The target is a DUF4176 domain-containing protein from Eubacteriales.

Target sequence: MVMNKKIEQLLPIGTVVRIKGAKKRIMIHGIMIKIGDTNYDYAGVLYPEGLLGTESQIAFQAEDIDKIDFIGFIDAERQAFIAEQVIKQESEESNE

Starting nanobody, numbered sequentially along its chain: EVQLVESGGGLVQAGGSLRLSCVASGITADDDVLAWYRQPPGNERDWVATIQLENLQYADSVKGRFTVSRDNAKNTLYLQMNSLEPEDTATYYCWDYNHRIWGQGTLVTVSS

Modelled complex:
């Protein structure tokens, strides 16, 4: 199982998802998040409220996603960013 | 049991056309976010196009030449490729974001 392949499979920010156990939908606004000792695939905010005066951000894993209601914007700039992250991860694994 | 199977690849002359198919089995992909990716020989996998309902997105390099569509009755995703160029040579993969599965790929070779 190659970790860099998981990075390629990440959903773009702006994606609206439903996660298991939650009534509100979540808009993804961050990927590859580390909180304490735990790595998360995503961070998001409540949809449609966003970060409007709230501190509630939700970290979750790809496996927690129950449904995708809207996929976010994908373009060359986003794909270049993902490619850079794959290369960066491979470099870090090589230096271990 | 759950599979995506691509077909329609082959050898084509520059300027030609091909239509790729991706048939989903073991799942119903009607509401899924589906995508085409391609991997040129010796290179990274590149995004080509994504479809979700009426929302279509294309890589700049294929806009105006490639068209993605779906037939929910056949559980099939299509990629119509026109005005093919040698740089379009790649293995083309179907991806389902919801079920997180790849197809096995279908090779497209565009000769000059």

All structures and binding effects described here are predicted by computation, and none has been measured.

## Variant 1: Q52I

Problem: What happens when Q52I replaces a polar glutamine in the binder's CDR2 with isoleucine?

Solution: The substitution is predicted to be damaging. Gln52 hydrogen-bonds to the backbone of target Ile68, Asp69 and Ile71 and rests against Phe70 and Ile71. Isoleucine's side chain cannot make those bonds, which may explain why the variant has no reliable modelled placement.

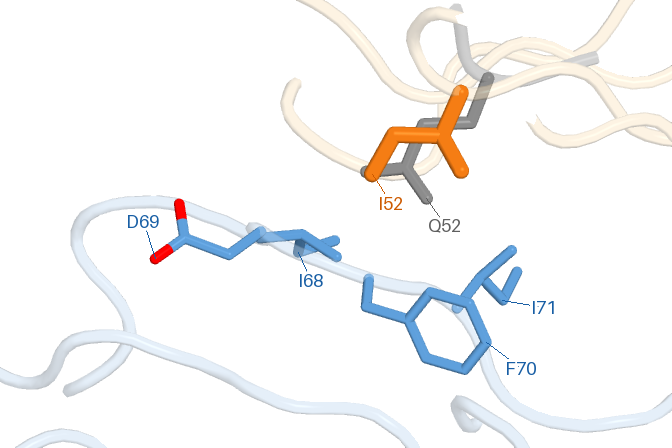
Q52I with the old side chain in gray, the new in orange, and target Ile68, Asp69, Phe70 and Ile71 in blue. Only one of the repeated predictions is pictured each time, with dashes for its possible hydrogen bonds; the text follows the consensus of the predictions, so the two can differ.

## Variant 2: V33Y

Problem: How does the design respond to V33Y, which puts a large aromatic ring in CDR1?

Solution: This variant is expected to be a weaker binder than the start. Val33 nestles against target Ile68 and Ile71, and tyrosine may be too bulky there, though its contacts are too uncertain to tell.

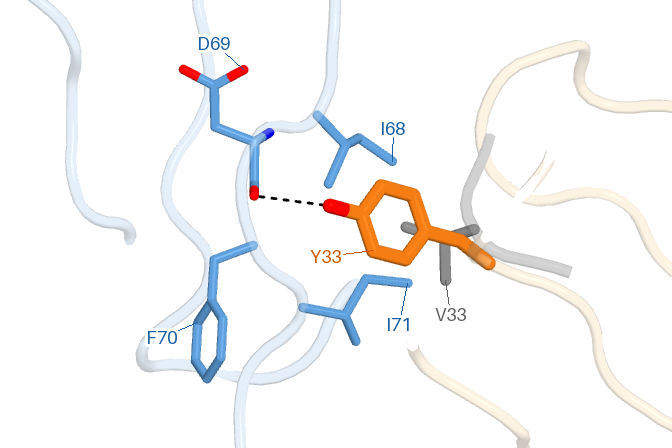
V33Y beside target Ile68, Asp69, Phe70 and Ile71.

## Variant 3: Y97K

Problem: What does Y97K do by trading a CDR3 ring for a flexible, charged chain?

Solution: It is expected to hurt, so the starting design remains the running best. Tyr97 lies against target Leu11 and Ile71, a hydrophobic patch that probably suits lysine poorly. The variant cannot be placed with confidence.

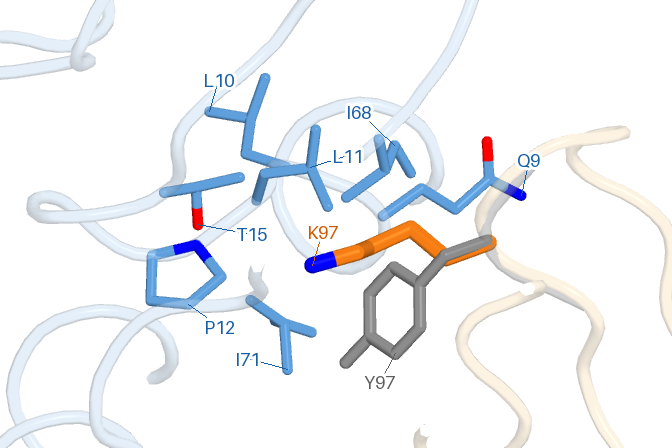
Y97K laid onto the earlier design's pose, near target residues including Leu11, Ile68 and Ile71.

## Variant 4: N55R and Y97W

Problem: What comes of pairing N55R in CDR2 with Y97W in CDR3, enlarging both side chains?

Solution: The pair is predicted to be advantageous and becomes the running best. Asn55 only grazes target Phe70 and Ile71, whereas Arg55 leans on Phe70 and hydrogen-bonds to the Ile71 backbone. Binder Trp97 keeps tyrosine's contacts and adds target Gln9 and Leu10. Greater reach plausibly helps, but neither substitution can take the credit alone.

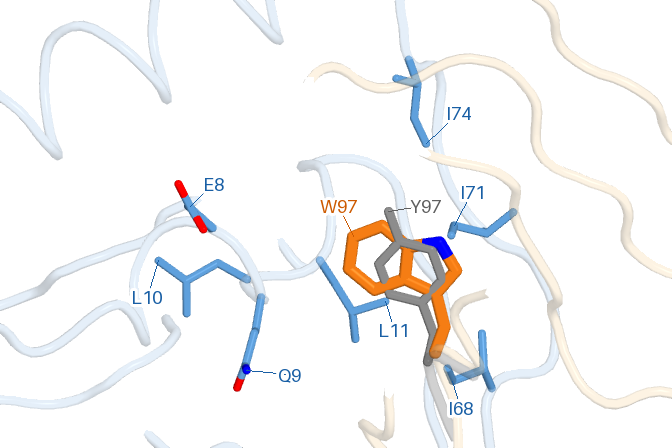
Y97W among target residues including Gln9, Leu10, Leu11 and Ile71.

## Variant 5: R55K and W95E

Problem: R55K keeps a positive charge in CDR2, while W95E swaps a CDR3 ring for an acid. How do they fare together?

Solution: They are predicted to be severely damaging and are dropped. In the running best, Arg55 engages target Phe70 and Ile71, and binder Trp95 covers target Gln9. Both replacements lack the flat surfaces that may support those contacts, but the new arrangement is uncertain and their effects cannot be separated.

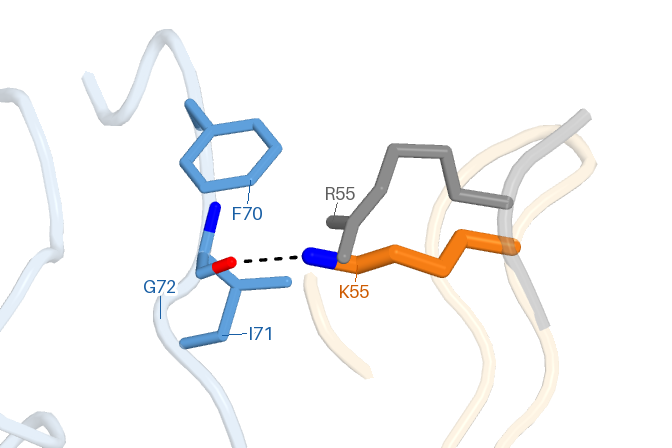
R55K beside target Phe70, Ile71 and Gly72.

## Variant 6: T50S

Problem: What is the effect of T50S, which removes a methyl group from CDR2?

Solution: A weaker binder is expected, so threonine stays. Thr50 presses against target Ile71, while Ser50 merely brushes target Ile74. Binder Gln57 also loses its hydrogen bond to the target Gly72 backbone, suggesting that the methyl helps seat this region.

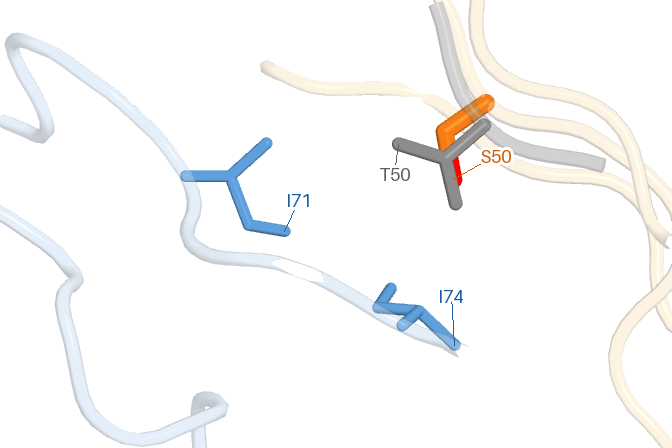
T50S with target Ile71 and Ile74.

## Variant 7: D30S

Problem: Does it matter when D30S replaces a CDR1 acid with a small neutral residue?

Solution: The change is expected to help and joins the running best. Neither Asp30 nor Ser30 touches the target consistently, so the contacts do not explain the gain.

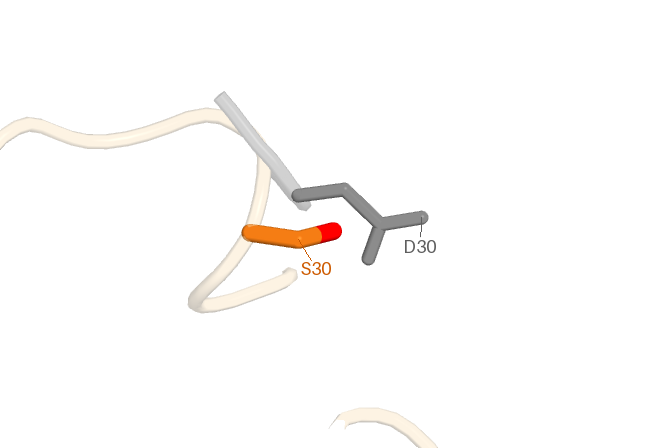
D30S, with no target residue close enough to draw.

## Variant 8: R55Q

Problem: What follows when R55Q makes this CDR2 position neutral but keeps it polar?

Solution: The variant is expected to be a far weaker binder and is set aside. Gln55 still meets target Phe70 and bonds to the Ile71 backbone, so the contacts offer no explanation. Arginine's charge or shape may matter.

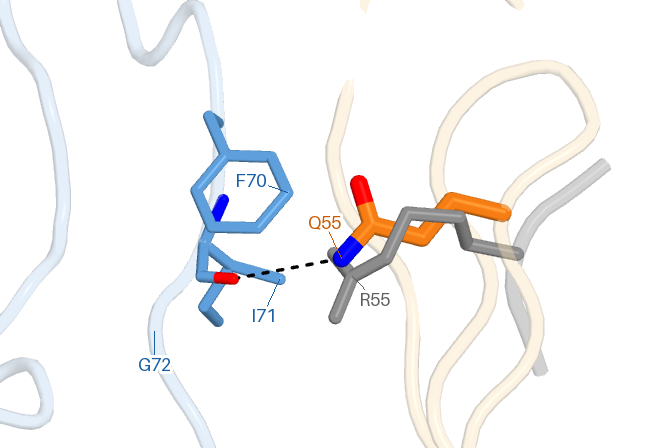
R55Q next to target Phe70, Ile71 and Gly72.

## Variant 9: R100V

Problem: How does R100V fare, putting a short hydrophobic branch in place of a CDR3 arginine?

Solution: It is predicted to be highly damaging, and arginine is retained. Arg100 rests on target Ala62, while Val100 meets target Gln9 instead, and binder Trp97 picks up target Pro12. The cost may lie in removing a positive charge near target Glu63, Arg100's salt-bridge partner in the starting design.

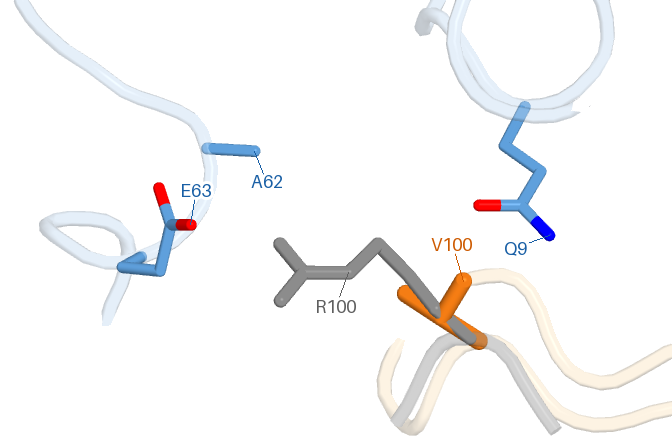
R100V with target Gln9, Ala62 and Glu63.

## Variant 10: N98E

Problem: What does a negative charge in CDR3 do when introduced by N98E?

Solution: It is predicted to be tolerated, with no clear gain, and is not adopted. Glu98 keeps asparagine's contact with target Ile68 and adds packing and a salt bridge with Lys67. Binder Asp31 also gains a backbone hydrogen bond to that lysine. The cost of taking charged groups out of water may offset these additions.

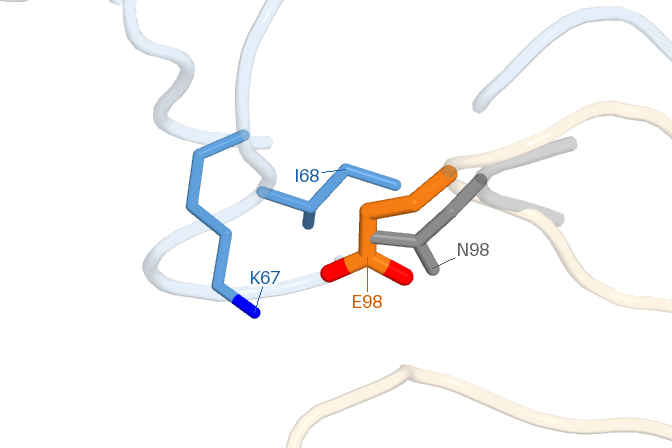
N98E beside target Lys67 and Ile68.

## Variant 11: N98L

Problem: What if N98L makes the same position hydrophobic?

Solution: This variant is expected to be a stronger binder and becomes the running best. Where Asn98 touches only target Ile68, Leu98 spreads across Ile65, Asp66, Lys67 and Ile68. The broader nonpolar packing seems to outweigh binder Trp97's lost contact with target Leu10.

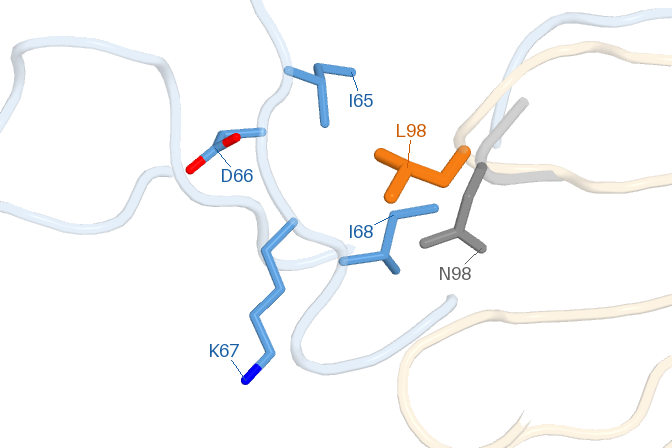
N98L against target Ile65, Asp66, Lys67 and Ile68.

## Variant 12: L98R

Problem: How does L98R, with its long, positively charged side chain, compare with leucine?

Solution: It is expected to hurt badly, so leucine stays. Arg98 hydrogen-bonds to the target Ile68 backbone but gives up the packing from Ile65 through Ile68. Repulsion from target Lys67 may add to the loss.

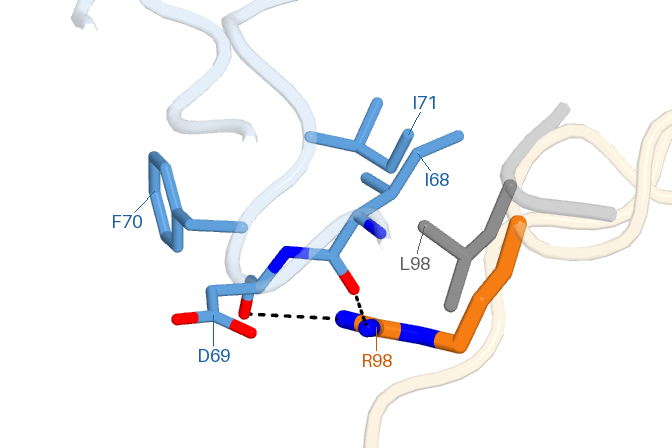
L98R with the old binder laid onto the new pose, near target Ile68, Asp69, Phe70 and Ile71.

## Variant 13: A29S

Problem: What changes when A29S adds a hydroxyl to CDR1?

Solution: The substitution is predicted to be neutral and is not carried forward. Neither Ala29 nor Ser29 makes lasting contact with the target. A salt bridge appears between binder Asp31 and target Lys67, but pairing with this lysine again brings no clear predicted benefit.

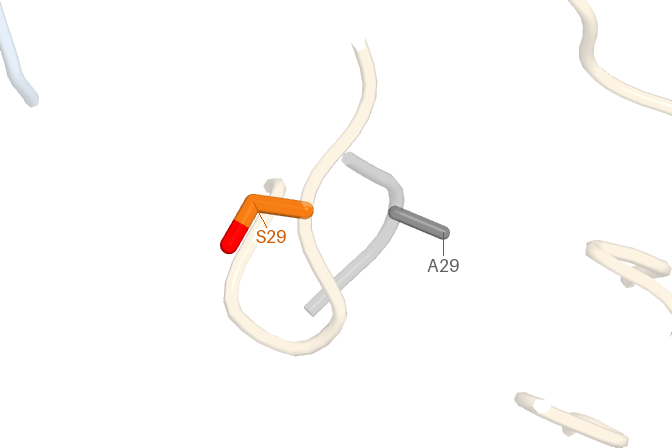
A29S, with no target residue near enough to show.

## Variant 14: R55T

Problem: What results from R55T, which puts a short, branched side chain in CDR2?

Solution: A much weaker binder is expected, and the running best stands. Arg55 now lies against target Phe70 without its earlier backbone hydrogen bond. Thr55 keeps no stable contact, probably because it cannot reach.

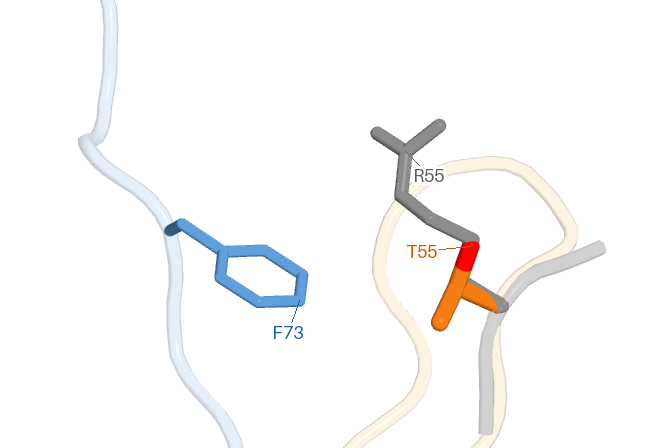
R55T with the old binder laid onto the new pose, showing target Phe73.

## Variant 15: V33I and L98E

Problem: How do V33I, a small enlargement in CDR1, and L98E, an acid in CDR3, work in combination?

Solution: Together they are predicted to be very damaging, and neither is kept. Ile33 preserves valine's contacts with target Ile68 and Ile71. Binder Glu98 touches target Ile68 and bonds to its backbone but loses Ile65, Asp66 and Lys67, while binder Gln52 loses its own bond to the Ile68 backbone. The missing leucine packing probably contributes, though V33I may share the blame.

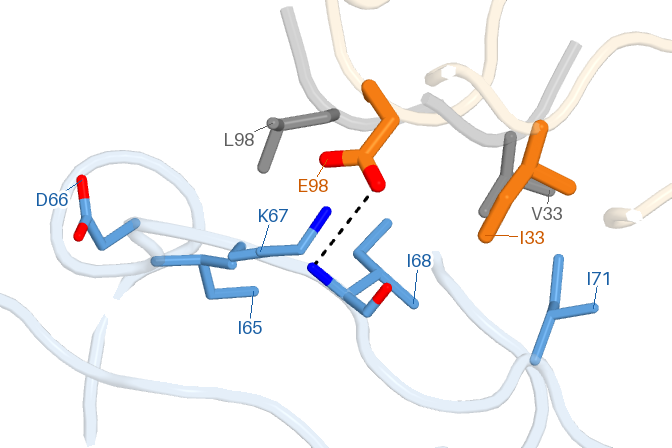
L98E and V33I with target Ile65, Asp66, Lys67, Ile68 and Ile71.

## Variant 16: R55Y

Problem: What does R55Y do by exchanging the CDR2 arginine for an aromatic ring?

Solution: It is expected to hurt, so Arg55 remains. Both side chains lie against target Phe70, leaving the loss unexplained by contacts. The penalty is smaller than for glutamine or threonine, perhaps because a long, flat side chain partly mimics arginine.

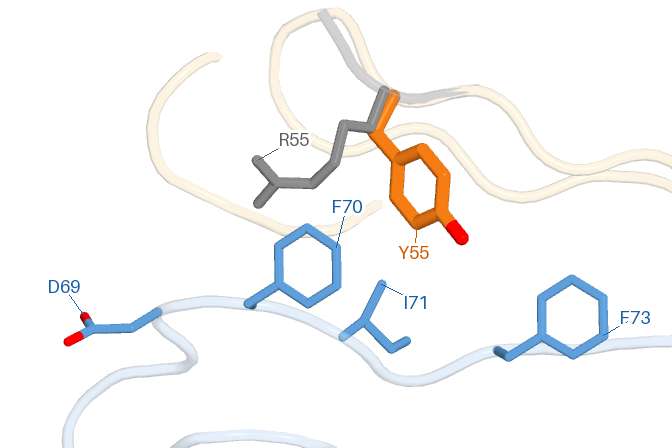
R55Y near target Asp69, Phe70, Ile71 and Phe73.

## The overall best

The best design is variant 11, carrying D30S, N55R, Y97W and N98L. It is expected to be a far stronger binder than the start, although confidence in its modelled interface is only moderate.

Final sequence: EVQLVESGGGLVQAGGSLRLSCVASGITASDDVLAWYRQPPGNERDWVATIQLERLQYADSVKGRFTVSRDNAKNTLYLQMNSLEPEDTATYYCWDWLHRIWGQGTLVTVSS

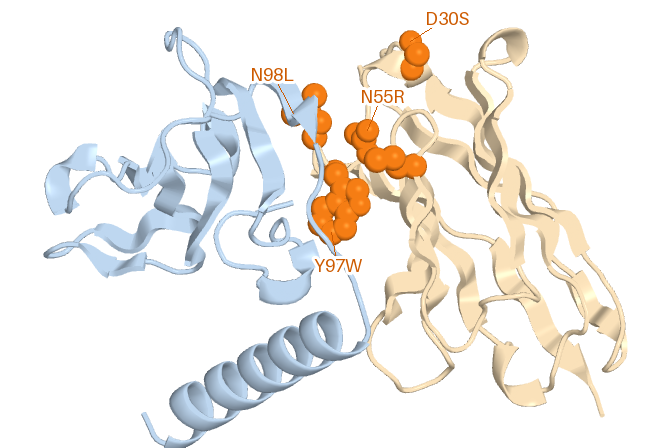
The whole final complex, with the target pale blue, the binder pale orange and side chains that differ from the start as orange spheres.

## What this target wants

The predictions favor hydrophobic cover for the target stretch from Ile65 to Ile74 and for nearby Leu11. On the binder, that means compact Val33 and methyl-bearing Thr50 against target Ile71, leucine at position 98 across target Ile65 to Ile68, and an aromatic at position 97 over target Leu11, Ile71 and Ile74. Binder Trp95 covers target Gln9, and framework Trp47, never varied, meets target Ile74 and Gln79.

The favored polar contacts run largely to the target's backbone: from binder Gln52 to Ile68, Asp69 and Ile71, and from binder Gln57 to Gly72 and Ile74. Arginine is preferred at binder position 55, against target Phe70, and at position 100, beside target Ala62 and Glu63. Serine is favored over aspartate at binder position 30, for reasons the contacts do not reveal.

The predictions argue against a bulky ring at binder position 33, trimming Thr50, making Gln52 nonpolar, replacing either of those arginines, or trading the packing at positions 97 and 98 for charge. Added salt bridges to target Lys67 bring no clear predicted gain.